Recognition of a Bacteroides leucine-rich repeat protein by an antibody Fv

The target, a leucine-rich repeat protein from Bacteroides, or possibly one domain of it: SGCKALTSVTIQEGVTRIGAMAFGDCRALTSVTIPQSVMEIGQWAFSNDQLTVKCLPTSPPSPSSPAPFTLKKLYVPASSVDSYKKAWEGAYKDIIFPL

The starting Fv, numbered sequentially along each chain: VH: EVQLEESGPELVKPGASVKISCKASGYISSRSLFNWLRQKPGQGLEWIGWVTRTPSYYNEKFKDKATLTADTSSSIVYMHLSSLTSDDNAVYFCTRTDYLTIKVYWGEGTLLTVSS VL: DILMTQTPLSLPVSLGDQASISCRSSQSLVDFEGNIFLEWYLQKPGQSPTLLIYKASNRYSGVPDRFSGSGSGTDFTLKISRVEAEDLGVYYCFQQYGFKATFGAGTKLEVK

All structures and effects on binding described here come from computer prediction, not laboratory measurement.

The starting Fv is the first template, and the opening variant combines heavy-chain changes H:R31Y, H:T97D, H:I102G and H:K103E. Only H:Arg31 meets the target, whose residues carry no prefix: it pairs with Asp25 but lies near the like-charged Arg27. The thing to know about these changes is that they leave the predicted interaction about level, so the template stays. H:Tyr31 rests against Met21, Gly24, Trp44 and Ser47 and hydrogen-bonds to the Asp25 backbone, perhaps compensating for the lost salt bridge.

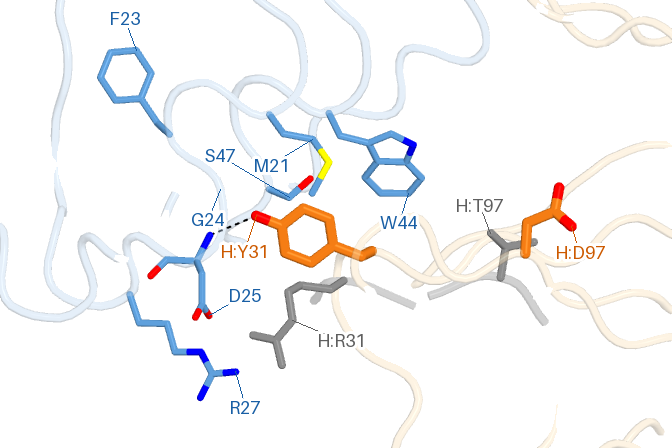
H:R31Y and H:T97D near Asp25, Arg27 and Trp44, with old side chains gray, new ones orange and target residues blue. Throughout, dashed lines are the polar contacts of just the one model drawn; a bond that most other predictions lack is treated as absent in the text.

H:Y99M comes with light-chain changes L:D31Y, L:F32W and L:Q96H. H:Tyr99 covers Met21, Trp44 and Ser47, L:Asp31 grazes Ala20, L:Phe32 lies over Arg17, Gly19 and Glu40, and L:Gln96 bonds through its backbone to Gln43. In this variant, predicted recognition is far poorer. No reliable binding arrangement emerges, so the cause cannot be traced.

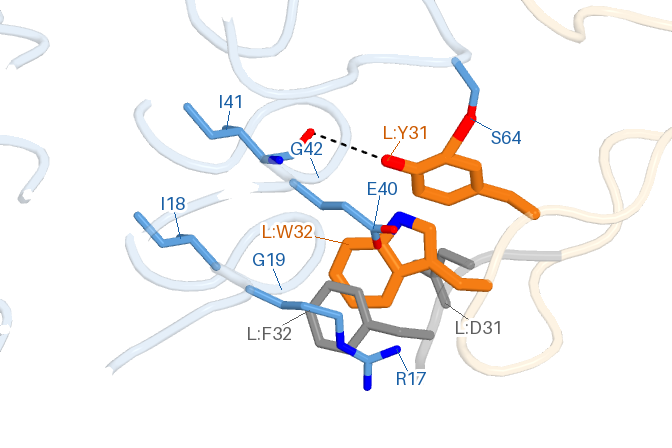
L:F32W and L:D31Y near Arg17, Gly19 and Glu40.

H:S30I and L:D31M replace a serine that hydrogen-bonds to Ser47 and Thr70 and the aspartate beside Ala20. Due to this pair, the modelled interaction is undermined. The Fv cannot be placed with confidence, though losing the serine hydroxyl is one plausible cause.

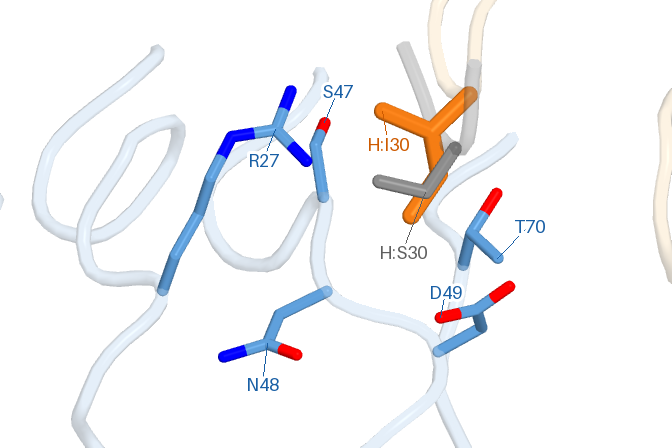
H:S30I near Ser47, Asp49 and Thr70.

H:S56K, L:D31R, L:F32E and L:F37Y alter light contacts with Gly90, Ala91 and Ala20, the ring over Arg17, and a ring against Gln43. Owing to these changes, the complex is predicted to weaken. L:Glu32 forms a salt bridge with Arg17 and L:Arg31 bonds to the Pro63 backbone, but L:Tyr37 shifts to Ser65, and H:Leu33 and H:Trp50 leave Pro68. Exposed polar contacts may repay too little of the lost nonpolar burial.

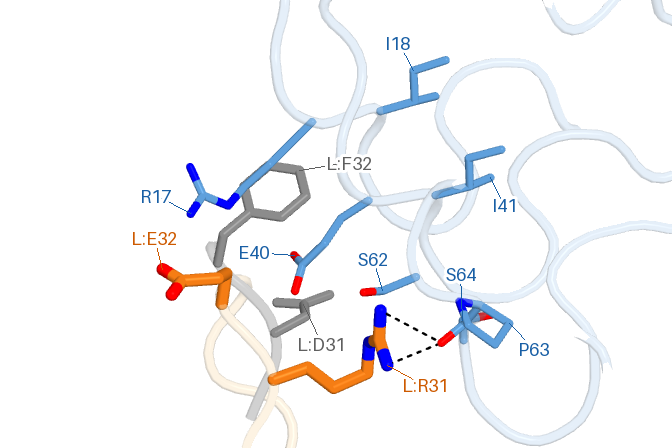
L:F32E and L:D31R near Arg17, Glu40 and Pro63.

H:R53Y and H:Y57F remove a salt bridge to Asp49 and a hydrogen bond to Glu89. Alongside them, L:F37W enlarges the ring at Gln43, and L:F99Y adds a hydroxyl among Pro66, Ala67, Trp88, Ala91 and Tyr92. Against the template, this variant loses heavily on predicted affinity. Without a dependable model of the complex, the lost charge pair and a hydroxyl in nonpolar surroundings are only suspects.

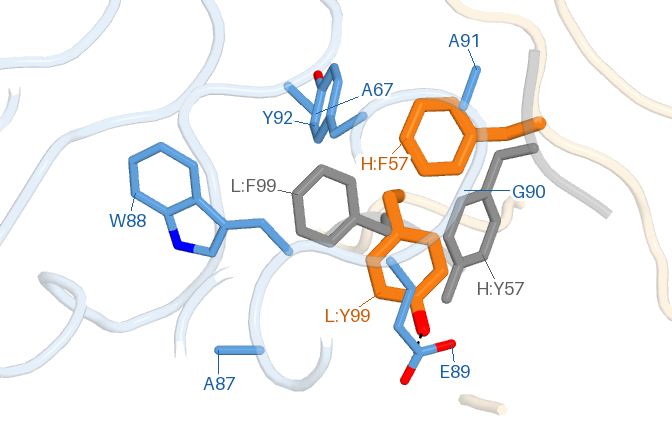
L:F99Y and H:Y57F near Trp88, Glu89 and Tyr92.

H:R31Y returns with H:T52V, H:Y99V and L:G98Y. Besides the arginine at Asp25 and the tyrosine over Met21, these replace a threonine against Thr70 and a glycine skimming Pro66 to Pro68. The thing to know about this set is that it strengthens the predicted interaction, and it becomes the template. H:Tyr31, H:Val52 and H:Val99 all touch Trp44, and the tyrosine bonds to the Asp25 and Ser47 backbones, while L:Tyr98 stays peripheral. Shared burial of Trp44 probably helps, although no single change can be credited.

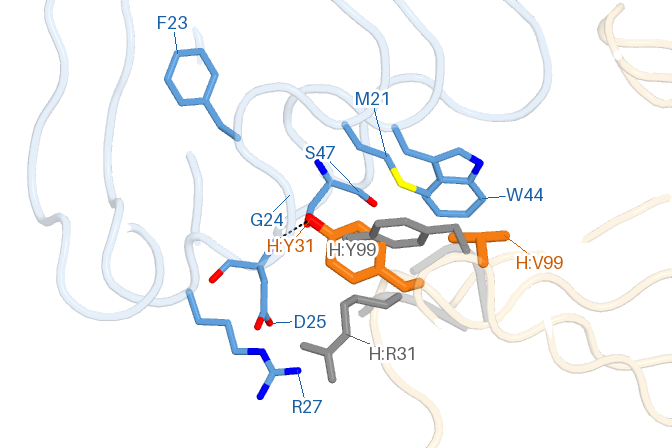
H:R31Y and H:Y99V near Met21, Trp44 and Ser47.

H:Y31F and H:V99I revisit two residues at Trp44, joined by L:Y97F at Ser64 and L:Y98W near Ser65 and Pro66. In this variant, computed recognition is poorer. L:Trp98 reaches Pro63 and Ser64, but H:Phe31 lacks the tyrosine's hydrogen bonds and H:Leu33 leaves Trp44. Those losses may outweigh the added hydrophobic surface.

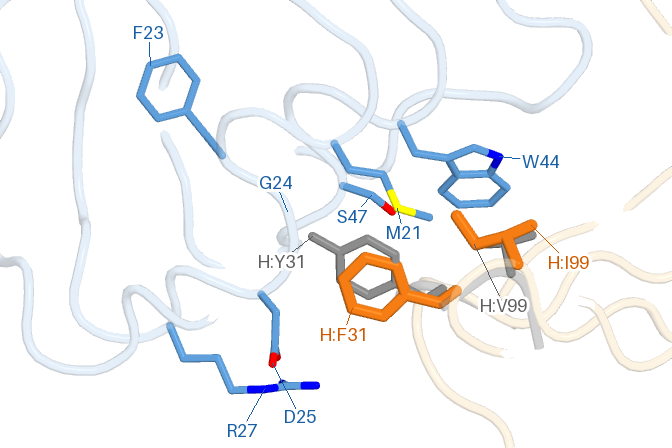
H:Y31F and H:V99I near Asp25, Trp44 and Ser47.

H:T54S, H:P55H, H:Y57K and L:F37W affect a threonine brushing Thr70, a proline against Thr70 and Tyr92, the tyrosine bonded to Glu89, and the ring at Gln43. With these changes, the modelled interaction is essentially undisturbed, and the template stays. H:His55 keeps Thr70, H:Lys57 only grazes Glu89 and Ala91, and L:Trp37 adds Met21. Small gains and losses may cancel.

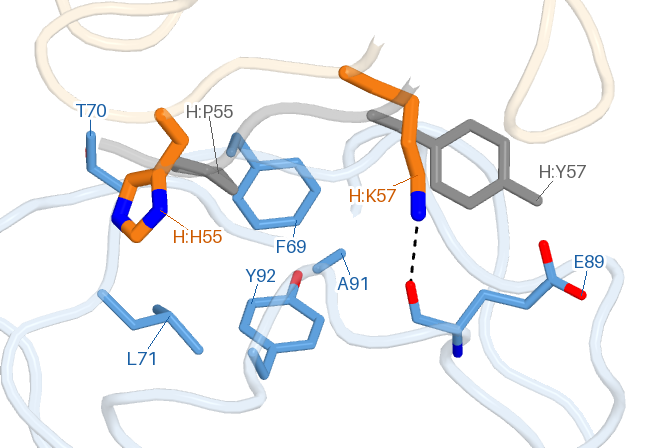
H:P55H and H:Y57K near Thr70, Glu89 and Tyr92.

H:P55N replaces the same proline at Thr70 and Tyr92, while H:V104T lies off the interface. Owing to this pair, the complex is predicted to strengthen, and both changes enter the template. H:Asn55 hydrogen-bonds to the backbones of Phe69 and Ala91, which proline, having no donor, cannot do. This is the likelier source of the gain, though an indirect effect of H:Thr104 remains possible.

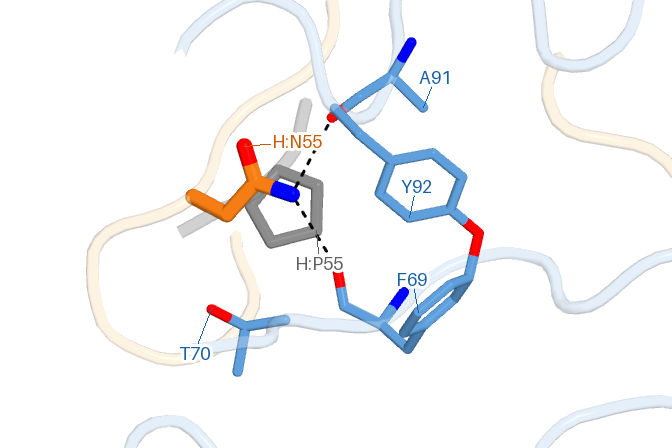
H:P55N near Phe69, Ala91 and Tyr92.

H:I102Q, L:V30L and L:A101G alter residues with no lasting hold on the target. Against the template, the variant ties on predicted affinity and is not retained. H:Gln102 merely brushes Met21, so the interface presumably changes little.

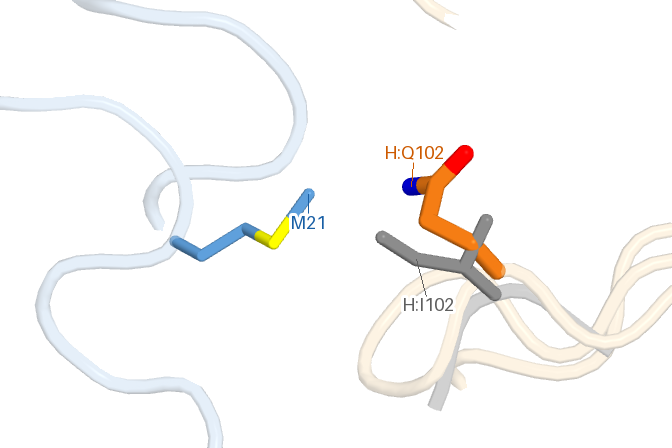
H:I102Q near Met21.

H:Y31N, H:W50D and H:Y57F replace the rings at Trp44 and Ser47, at Pro68, and at Glu89. The thing to know about this trio is that it greatly weakens the predicted interaction. H:Asn31 hardly reaches Ser47, H:Asp50 has no steady partner, H:Phe57 lies against Gly90 and Ala91, and H:Val52 loses Phe69 and Thr70. Small polar residues probably cannot fill the space left by two large rings.

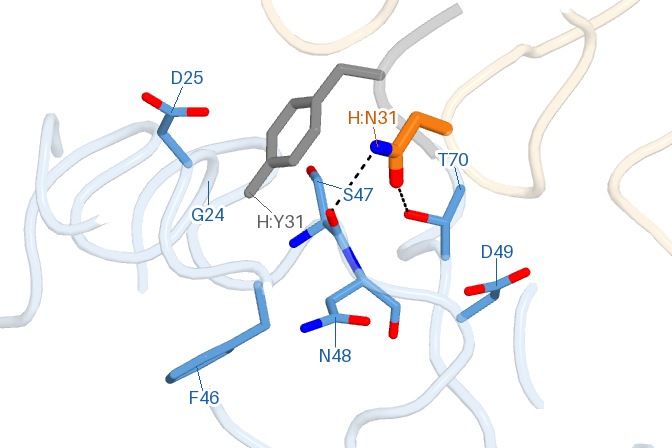
H:Y31N near Gly24, Phe46 and Ser47.

H:Y57F, which removes the hydroxyl bonded to Glu89, is next paired with H:Y58S, outside the contact area. In this variant, predicted recognition is intact, and the template stays. H:Phe57 settles against Gly90. The bonds to Glu89 appear dispensable, which points to the other two changes as the cause of the preceding loss.

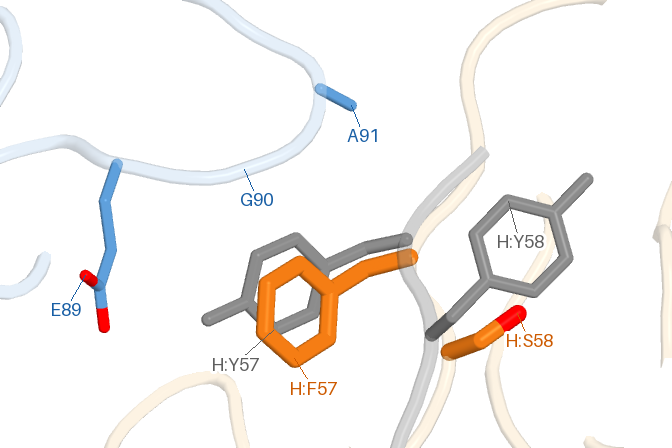
H:Y57F and H:Y58S near Glu89, Gly90 and Ala91.

H:S29D, H:S32T and H:I102Q all replace residues without steady target contacts. Due to these changes, the modelled interaction is reinforced, and the variant becomes the template. H:Asp29 forms a salt bridge with Arg27, H:Thr32 makes no contact, and H:Gln102 again skims Met21. Since H:I102Q was earlier part of a tie, the new charge pair is the likeliest explanation.

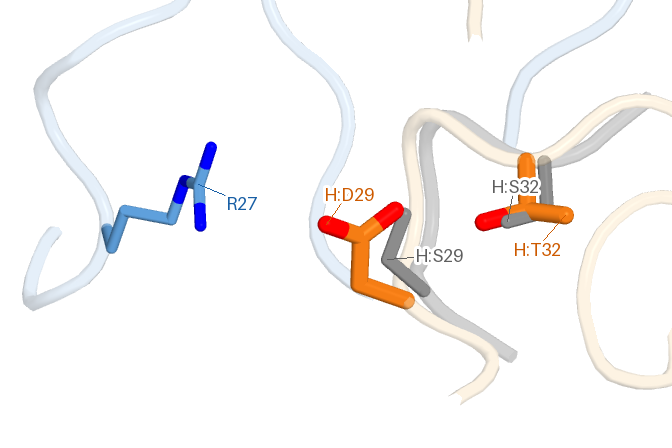
H:S29D and H:S32T near Arg27.

H:L33G removes a side chain lying against Trp44 and Pro68, and L:Q96V replaces one that just reaches Gln43. Owing to this pair, the complex is predicted to weaken sharply. No trustworthy placement is found, but glycine could leave a cavity beside Trp44 and loosen its own loop.

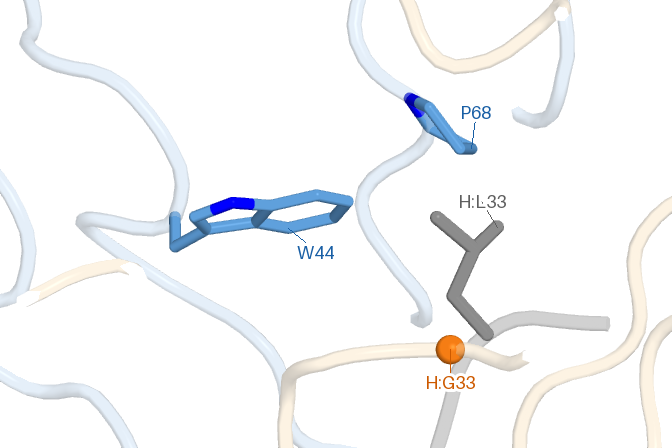
H:L33G near Trp44 and Pro68.

H:Y57F, at the tyrosine touching Glu89 and Ala91, recurs with the noncontacting L:A101G. Against the template, this variant ties on predicted affinity and is set aside. The ring again meets Gly90, further suggesting that the hydroxyl contributes little.

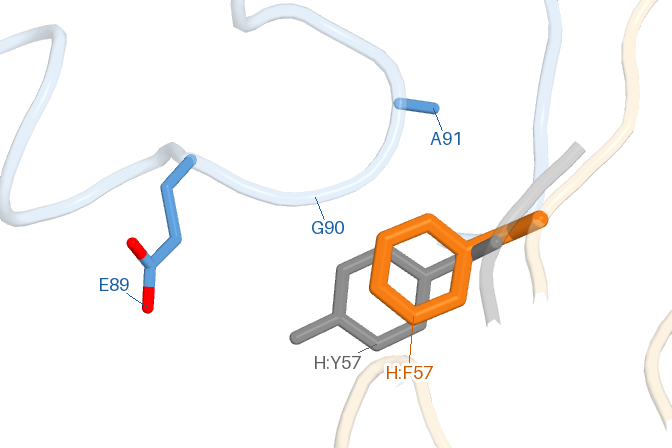
H:Y57F near Glu89, Gly90 and Ala91.

H:Y31T and L:F32P replace the ring over Gly24, Trp44, Phe46 and Ser47 and the ring over Arg17, Gly19, Glu40 and Gly42. The thing to know about this pair is that it severely weakens the predicted interaction. H:Thr31 only skims Gly24 and Trp44, L:Pro32 keeps Arg17 and Glu40 but loses the glycines, and L:Tyr97 releases Gln43. Both replacements seem too small to cover these surfaces, and a new salt bridge from L:Glu33 to Arg17 does not compensate.

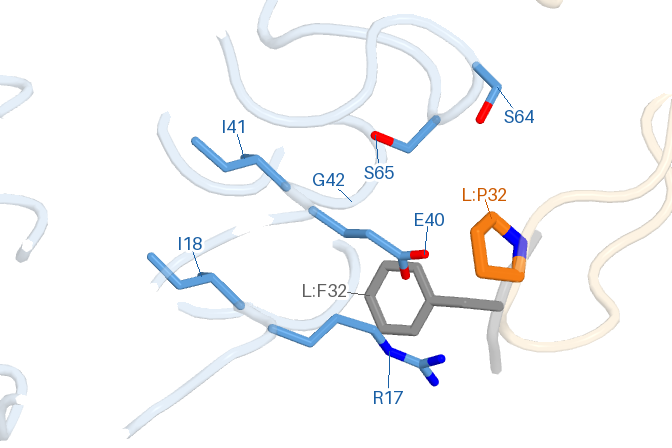
L:F32P near Arg17, Glu40 and Gly42.

The best design carries H:S29D, H:R31Y, H:S32T, H:T52V, H:P55N, H:Y99V, H:I102Q, H:V104T and L:G98Y. It is predicted to bind far better than the starting Fv, with moderate confidence in the modelled interface.

Its sequence: VH: EVQLEESGPELVKPGASVKISCKASGYIDSYTLFNWLRQKPGQGLEWIGWVVRTNSYYNEKFKDKATLTADTSSSIVYMHLSSLTSDDNAVYFCTRTDVLTQKTYWGEGTLLTVSS VL: DILMTQTPLSLPVSLGDQASISCRSSQSLVDFEGNIFLEWYLQKPGQSPTLLIYKASNRYSGVPDRFSGSGSGTDFTLKISRVEAEDLGVYYCFQQYYFKATFGAGTKLEVK

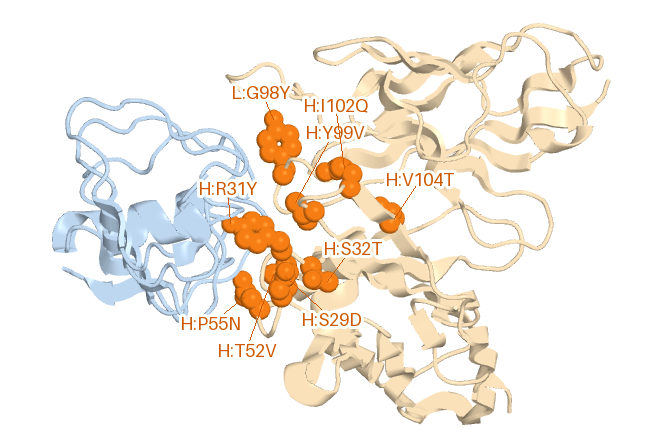
The final complex, with the target pale blue, the Fv pale orange and side chains that differ from the start as orange spheres.

The predictions favor a nonpolar cluster around the target's Trp44, Met21 and Pro68. H:Tyr31 supplies both a broad ring and a hydroxyl for backbone bonding, supported by the aliphatic H:Leu33, H:Val52, H:Val99 and H:Leu100 and the aromatic H:Trp50. The light chain extends the surface with L:Phe32 over Gly19 and Gly42, L:Phe37 and L:Tyr97 at Gln43, and L:Phe99 against Trp88 and Tyr92.

Around this core, the models favor matched polar partners: H:Asp29 for Arg27, H:Arg53 for Asp49, H:Ser30 at Ser47 and H:Asn55 for the Phe69 backbone. L:Lys100 also pairs with Glu89, while H:Tyr57 tolerates losing its hydroxyl. The predictions disfavor shrinking H:Tyr31, H:Leu33, H:Trp50 or L:Phe32, removing the hydroxyl of H:Tyr31 or H:Ser30, and trading ring contacts for exposed charges, although each of these warnings rests on changes made in combination.